# Mutating a minibinder against the YdaS antitoxin

The target is the YdaS antitoxin of the YdaST toxin-antitoxin system, from Burkholderiaceae.

Target sequence: MDIWEIRLANMRLLAQKAGSGAALARKLEMAYPLLQNYIGKNPTKKLGDVPVHRAEDAFELPRGWMDRLHGTEEKAPAPDSSIWPFAVERRRFDALPPQEQERIGRFVKDTVETWEATQARDARKAG

Starting binder sequence: SRKEELREEMREAMRKMERLLEKIRKVAAEGDSEENRREIRMLWSLFFINLEAFLRSKRELERLS

Co-folded model of the target and the binder:
């Protein structure tokens, strides 16, 4: 697949995740007819860097995410479902009350930040 | 330098994870509906995508050290 096909597939995936093309247009702050020129039934415009970076920003995606192939299987979960590093099943996490989900997420973030601070100290000692 | 670029990428991933936690909190506070649960599931997926980006940059930084 070329870069244009990858970007198109990913933008359509984001529309699916947002709930509709209209929902995606709102998240991108883009007129729906304009978005349809990129991802509609008969696209007339290629997805250049501007709309791609706008999508990455709107969804808090890492820069470059739109340029890698994601979600190629229609019935399989999107690539974001395949990025699950825990032994417990994703659906068991999703079933937790929001307060418990937040506790887990905050613990993950805090643990990583603490490790980062340790790495900064080790770099100073090595240097 | 490449090391400094990787450290900046890691910091950016952490900032995105924090903003995603805040968005999740706001949606959860709006009430318990199927629409809100779907949004929260999407936001958690985005959170873990950024964690993976962080870990990828960390591995590369360790390789250069």
């Amino acid at each position: 697949m070329d870069i244009w096909e990858i970007r198109l597939a990913n933008m359509r995936l984001l529309a699916q995740k947002a709930g509709s093309g209209a929902a995606l247009a709102r998240k991108l702050e883009m007129a729906y007819p304009l978005l349809q020129n990129y991802i509609g039934k008969n696209p007339t415009k290629k997805l250049g860097d501007v709309p791609v970076h706008r999508a990455e920003d709107a969804f808090e995606l890492p820069r470059g995410w739109m340029d890698r192939l994601h979600g190629t299987e229609e019935k399989a979960p999107a690539p974001d479902s395949s990025i699950w590093p825990f032994a417990v099943e994703r659906r068991r996490f999703d079933a937790l009350p929001p307060q418990e989900q937040e506790r887990i997420g905050r613990f993950v973030k805090d643990t990583v930040e603490t490790w980062e601070a340790t790495q900064a100290r080790d770099a100073r000692k090595a240097g | 330098s490449r090391k400094e670029e990787l450290r900046e990428e890691m910091r950016e991933a952490m900032r995105k994870m924090e903003r995603l936690l805040e968005k999740i909190r706001k949606v959860a506070a709006e009430g318990d509906s199927e629409e809100n649960r779907r949004e929260i599931r999407m936001l958690w997926s985005l959170f873990f995508i950024n964690l993976e980006a962080f870990l990828r940059s960390k591995r590369e930084l360790e390789r250069l050290s």

All structures and outcomes here are computed predictions, not experimental measurements.

## Step 1: E18K and F54P

Q: The starting design is the first incumbent. Its E18, in helix 1, forms a salt bridge with target K109, and its F54, in helix 2, rests on target V112. Do E18K and F54P together undermine what it does well?

A: Yes, they are predicted to undermine it, and both are dropped. The model cannot place the variant on the target with confidence. Lysine may repel K109, and proline removes an aromatic ring and may distort the helix. Either mutation could be responsible.

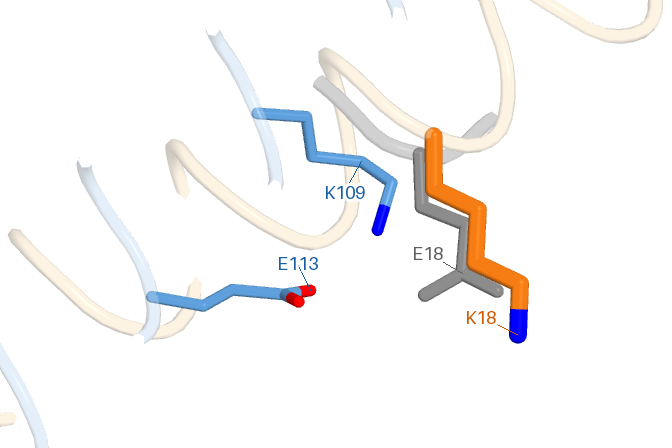
Binder mutation E18K near target K109 and E113, with the old side chain in gray, the new one in orange and target residues in blue. Throughout, dashed lines are the polar contacts of just the one model drawn; the text follows the consensus of the predictions, so the two can differ.

## Step 2: L20N

Q: Binder L20, in helix 1, lies against E60 in a target loop. Is binding preserved in the L20N variant?

A: No, predicted binding is reduced, so L20 stays. No reliable bound arrangement emerges. Asparagine is polar and less suited to a helix than leucine, so it may support this part of the binder poorly.

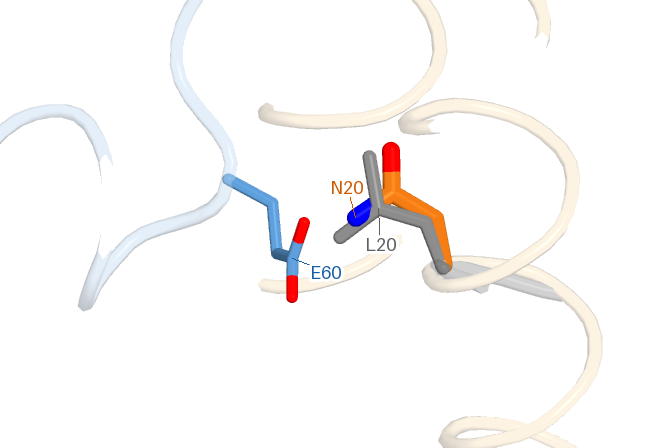
Binder mutation L20N beside target E60.

## Step 3: L46G

Q: Binder L46, in helix 2, makes hydrophobic contact with target F59 and L61. True or false: with L46G, the binder no longer binds as well as the incumbent.

A: False; it is predicted to bind about as well, and with no gain the incumbent stays. Glycine only grazes L61. Elsewhere, binder M17 and F47 reach target K109, and binder K58 reaches target E116. These contacts may offset the missing side chain.

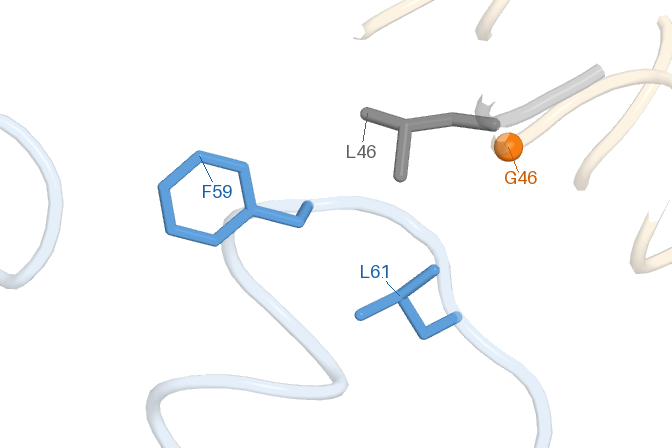
Binder mutation L46G with target F59 and L61.

## Step 4: R25K

Q: Binder R25, in helix 1, forms a salt bridge with target E102 but sits near the like charge of target R106. Is binding enhanced by R25K?

A: No, predicted binding is essentially unaltered, and R25 is retained. Lysine keeps the salt bridge and avoids the close approach to R106, while binder K16 gains contact with target L61 and binder M17 with target K109. Either positive side chain seems adequate for E102.

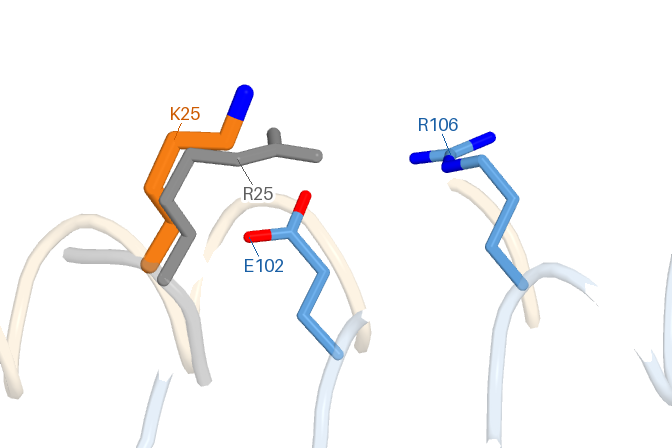
Binder mutation R25K with target E102 and R106.

## Step 5: E62D

Q: Binder E62, near the end of helix 2, has no lasting contact with the target. Does E62D undermine the incumbent's binding?

A: No, it keeps pace in the prediction, though it is not adopted. Aspartate also stays clear of the target, and the only added contact is between binder M17 and target K109. Shortening an acidic side chain outside the interface probably matters little.

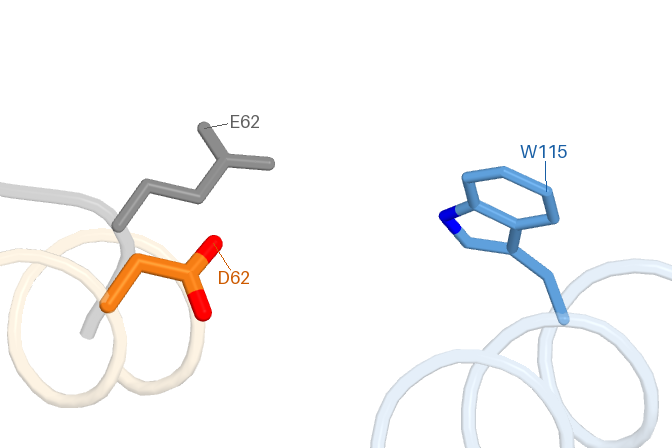
Binder mutation E62D, shown with target W115.

## Step 6: K16R

Q: Binder K16, in helix 1, leans on target E60 and hydrogen-bonds to the backbone of target L61. Is binding preserved with K16R?

A: Preserved and improved, the model predicts, and this variant becomes the incumbent. Arginine gives up the hydrogen bond but lies along target E60, L61 and P62. Binder M42 also picks up target K27. Arginine's longer reach and broad, flat tip probably cover the loop better while keeping a positive charge near E60.

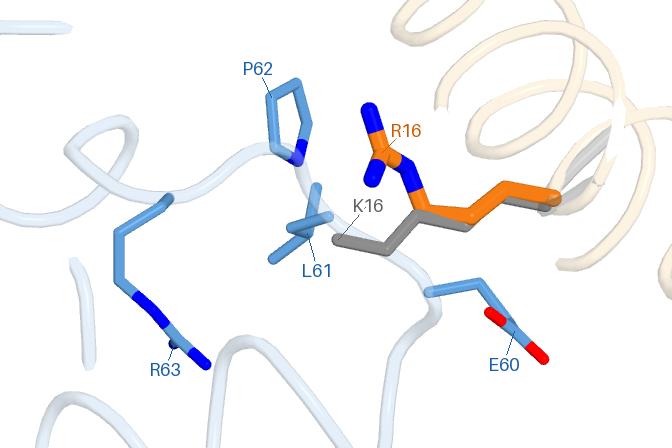
Binder mutation K16R with target E60, L61, P62 and R63.

## Step 7: R16N and K58Q

Q: Binder R16 spans target E60 to P62, and binder K58, in helix 2, rests against target W115. True or false: with R16N and K58Q, the binder no longer binds as well as the incumbent.

A: True, it is predicted to bind less well, and neither mutation is kept. N16 reaches only E60, Q58 has no persistent partner, and binder I49 and A53 lose target P62. Shorter, uncharged side chains seem to loosen both sites, though their shares of the loss cannot be separated.

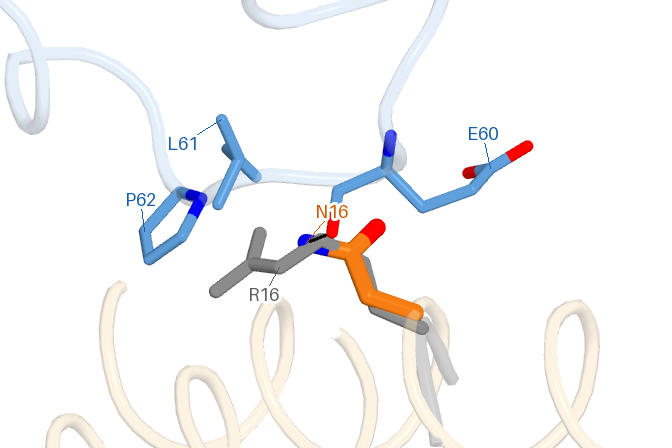
Binder mutation R16N with target E60, L61 and P62.

## Step 8: L20V

Q: Binder L20 still sits against target E60. Is binding enhanced by L20V?

A: No, predicted binding is greatly diminished, and L20 remains. Again the model finds no dependable placement. Valine is hydrophobic, so polarity alone cannot explain the losses at this position. Both valine and asparagine are shorter than leucine and less favorable in helices, suggesting that its shape or its support of the helix matters.

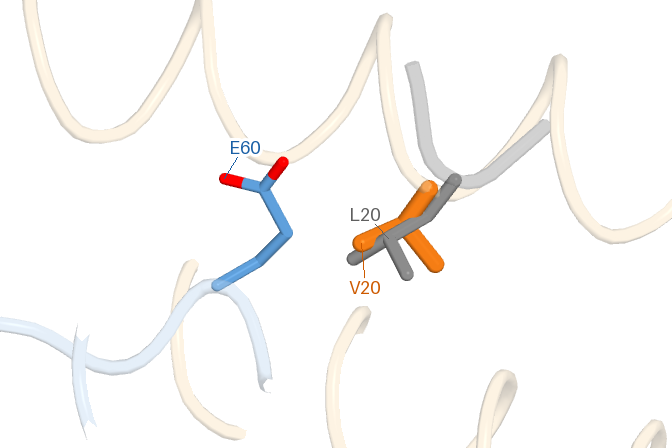
Binder mutation L20V beside target E60.

## Step 9: R56K

Q: Binder R56, in helix 2, is close to another positive residue, target R68. Does R56K undermine the incumbent's binding?

A: No, the variant is predicted to stay about level, and the incumbent is unchanged. Lysine leaves a positive charge near R68, so any repulsion presumably persists. Binder L51 loses contact with target V108 at little apparent cost.

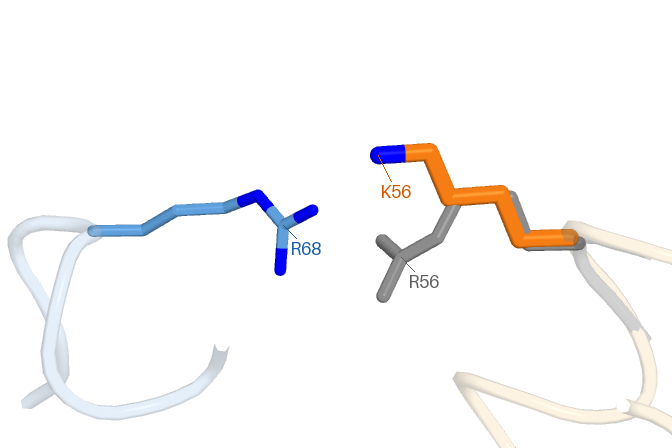
Binder mutation R56K near target R68.

## Step 10: S45N and L46K

Q: In helix 2, binder S45 hydrogen-bonds to target R90, and binder L46 nestles against target F59 and L61. Is binding preserved with S45N and L46K?

A: No, modelled binding is reduced, and the pair is discarded. N45 keeps the bond to R90, while K46 trades hydrophobic contact for a hydrogen bond to the F59 backbone. Binder M42 loses target K17, K27 and F59, and binder R16 approaches the like charge of target R63. Since glycine is tolerated at 46, losing leucine seems an insufficient explanation. The added charge may displace M42, but S45N could contribute too.

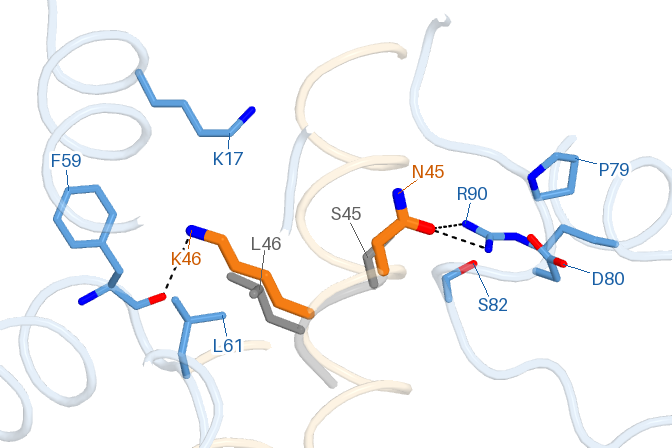
Binder mutations S45N and L46K with target residues including K17, F59, L61 and R90.

## Step 11: S45E

Q: The incumbent's S45 still hydrogen-bonds to target R90. True or false: with S45E, the binder no longer binds as well as the incumbent.

A: False; it is predicted to bind far better, and it becomes the new incumbent. Glutamate exchanges the bond to R90 for a salt bridge with target K17. Its length and negative charge probably allow a pairing that neutral serine and asparagine cannot make. As the only mutation in this step, S45E gets the credit.

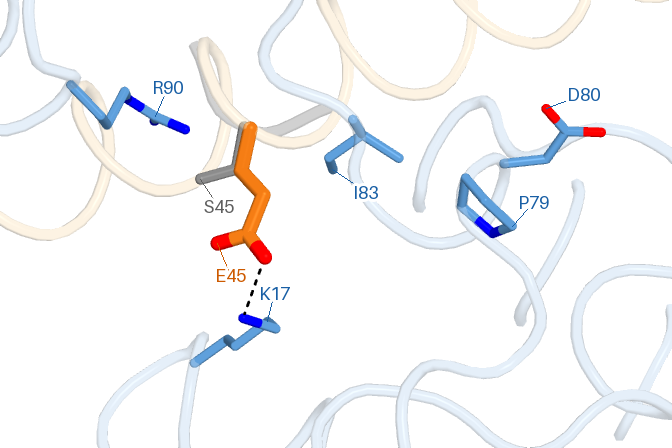
Binder mutation S45E with target residues including K17, D80 and R90.

## Step 12: R16K

Q: With E45 in place, binder R16 continues to cover target E60, L61 and P62. Is binding enhanced by returning to lysine with R16K?

A: No, computed binding is diminished, so R16 stays. Lysine touches E60 and L61 and restores the backbone hydrogen bond, but misses P62. Binder L21 loses target K109, while binder F54 gains target E116. As in step 6, broader coverage of the loop appears to be worth more than that hydrogen bond.

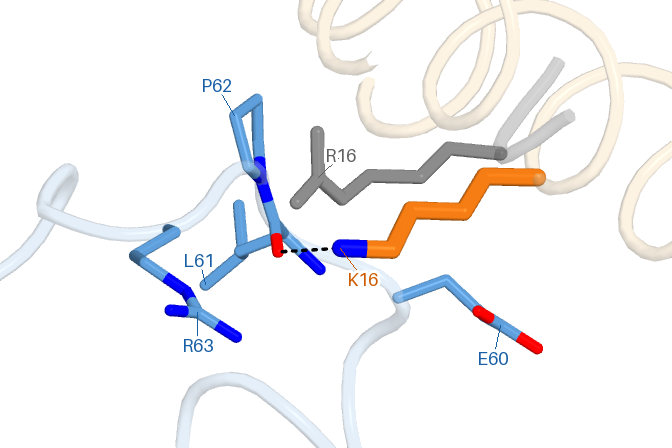
Binder mutation R16K with target E60, L61, P62 and R63.

## Step 13: M42S

Q: Binder M42, in helix 2, fits against target K17, A18, K27 and F59. Does M42S undermine what the incumbent does well?

A: Yes, predicted binding falls sharply, and M42 is kept. Serine holds no steady contact. The salt bridges from binder E39 to target K27 and from binder E45 to target K17 vanish, and binder R19 no longer lies against target E60. New contacts from binder M17 to target K109 and binder F54 to target E116 do not compensate. Methionine's long, flexible side chain likely fills this patch and steadies the charge pairs around it.

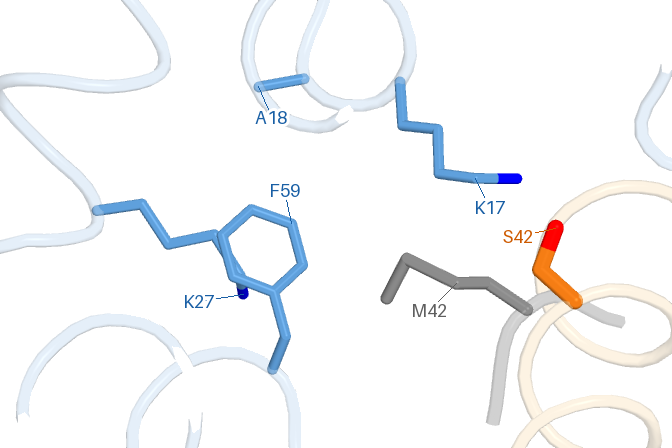
Binder mutation M42S with target K17, A18, K27 and F59.

## Step 14: E52D

Q: Binder E52, in helix 2, lies against I83 in a target loop. Is binding preserved with E52D?

A: Yes, it is essentially preserved in the prediction, and E52 stays for lack of a gain. The shorter aspartate only brushes I83, suggesting that this contact contributes little.

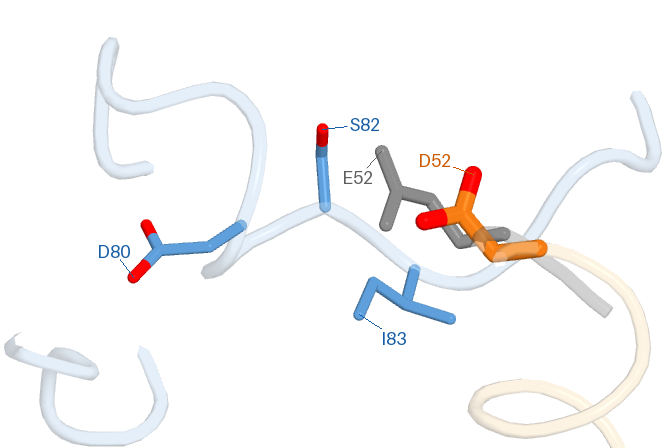
Binder mutation E52D with target D80, S82 and I83.

## Step 15: E52N

Q: Binder E52 still contacts target I83. True or false: with the uncharged replacement E52N, the binder no longer binds as well as the incumbent.

A: False; it is expected to bind about equally well, and the incumbent holds. Asparagine lightly touches target S82 and I83, while binder M17 gains target K109 and binder F54 gains target E116. Neither glutamate's length nor its charge seems essential here.

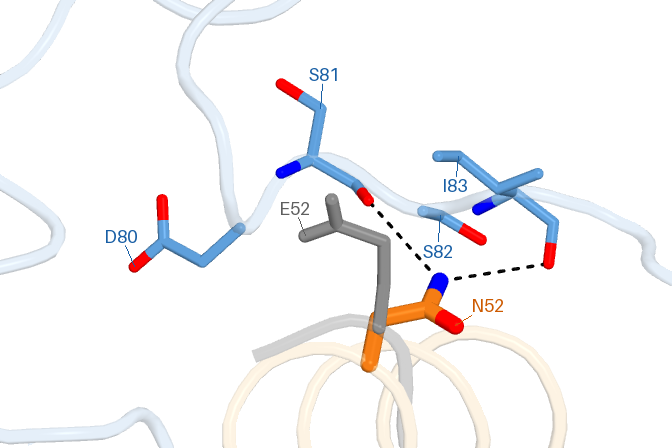
Binder mutation E52N with target D80, S81, S82 and I83.

## Step 16: M14P and A28R

Q: In helix 1, binder M14 rests on target K109 and V112, and binder A28 just skims target P98. Is binding enhanced by M14P and A28R together?

A: Yes, predicted binding is enhanced, and both are carried forward. P14 keeps methionine's partners and adds target E113. R28 lies against P98 and hydrogen-bonds to its backbone and to target Q101.

Binder R11 and F54 gain target E116, and binder M17 gains target K109, while binder L21 loses K109 and binder W44 loses its hydrogen bond to Q101. Arginine plausibly extends the interface beyond alanine's reach. Proline usually strains a helix, and it may be helping or merely tolerated, since neither mutation is tested alone.

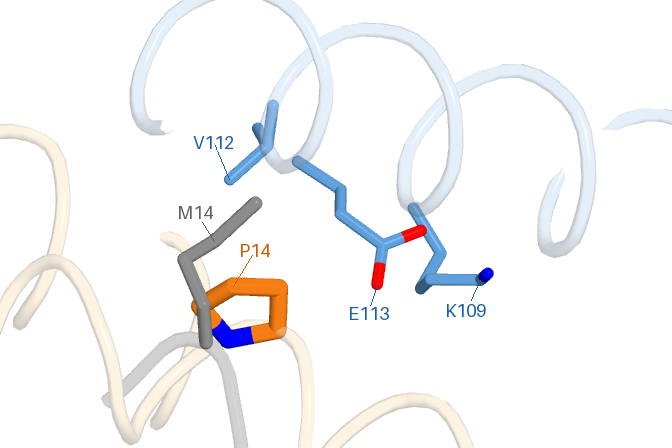
Binder mutation M14P with target K109, V112 and E113.

## The final design

The best design overall carries M14P, K16R, A28R and S45E. It is predicted to bind far better than the starting design, and its interface is modelled with confidence.

Final binder sequence: SRKEELREEMREAPRRMERLLEKIRKVRAEGDSEENRREIRMLWELFFINLEAFLRSKRELERLS

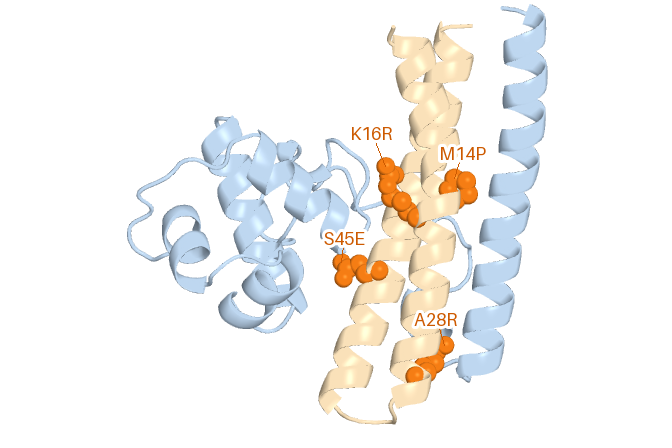
The final complex, with the target in pale blue, the binder in pale orange and the side chains that differ from the start as orange spheres.

## What this target wants from a binder

The predictions most clearly favor a long hydrophobic side chain at binder position 42, against target K17, K27 and F59, with a glutamate at 45 to pair with K17. Along the target's E60 loop, they favor arginine over lysine at binder 16 and leucine at 20. Binder R19 and K23 also form salt bridges with E60.

On the target helix running from P98 to E116, the model favors P14 and R28 as a pair, and accepts arginine or lysine at binder 25 opposite E102. Binder W44, F47, F48 and L51 supply hydrophobic contact with this helix and the target's W84 to F93 stretch, although no step tests them. Binder positions 52, 56 and 62 tolerate the modest changes tried, and 46 tolerates glycine.

The predictions argue against serine at binder 42 and against valine or asparagine at 20. They also disfavor three combinations whose members are not tested separately: E18K with F54P, R16N with K58Q, and S45N with L46K.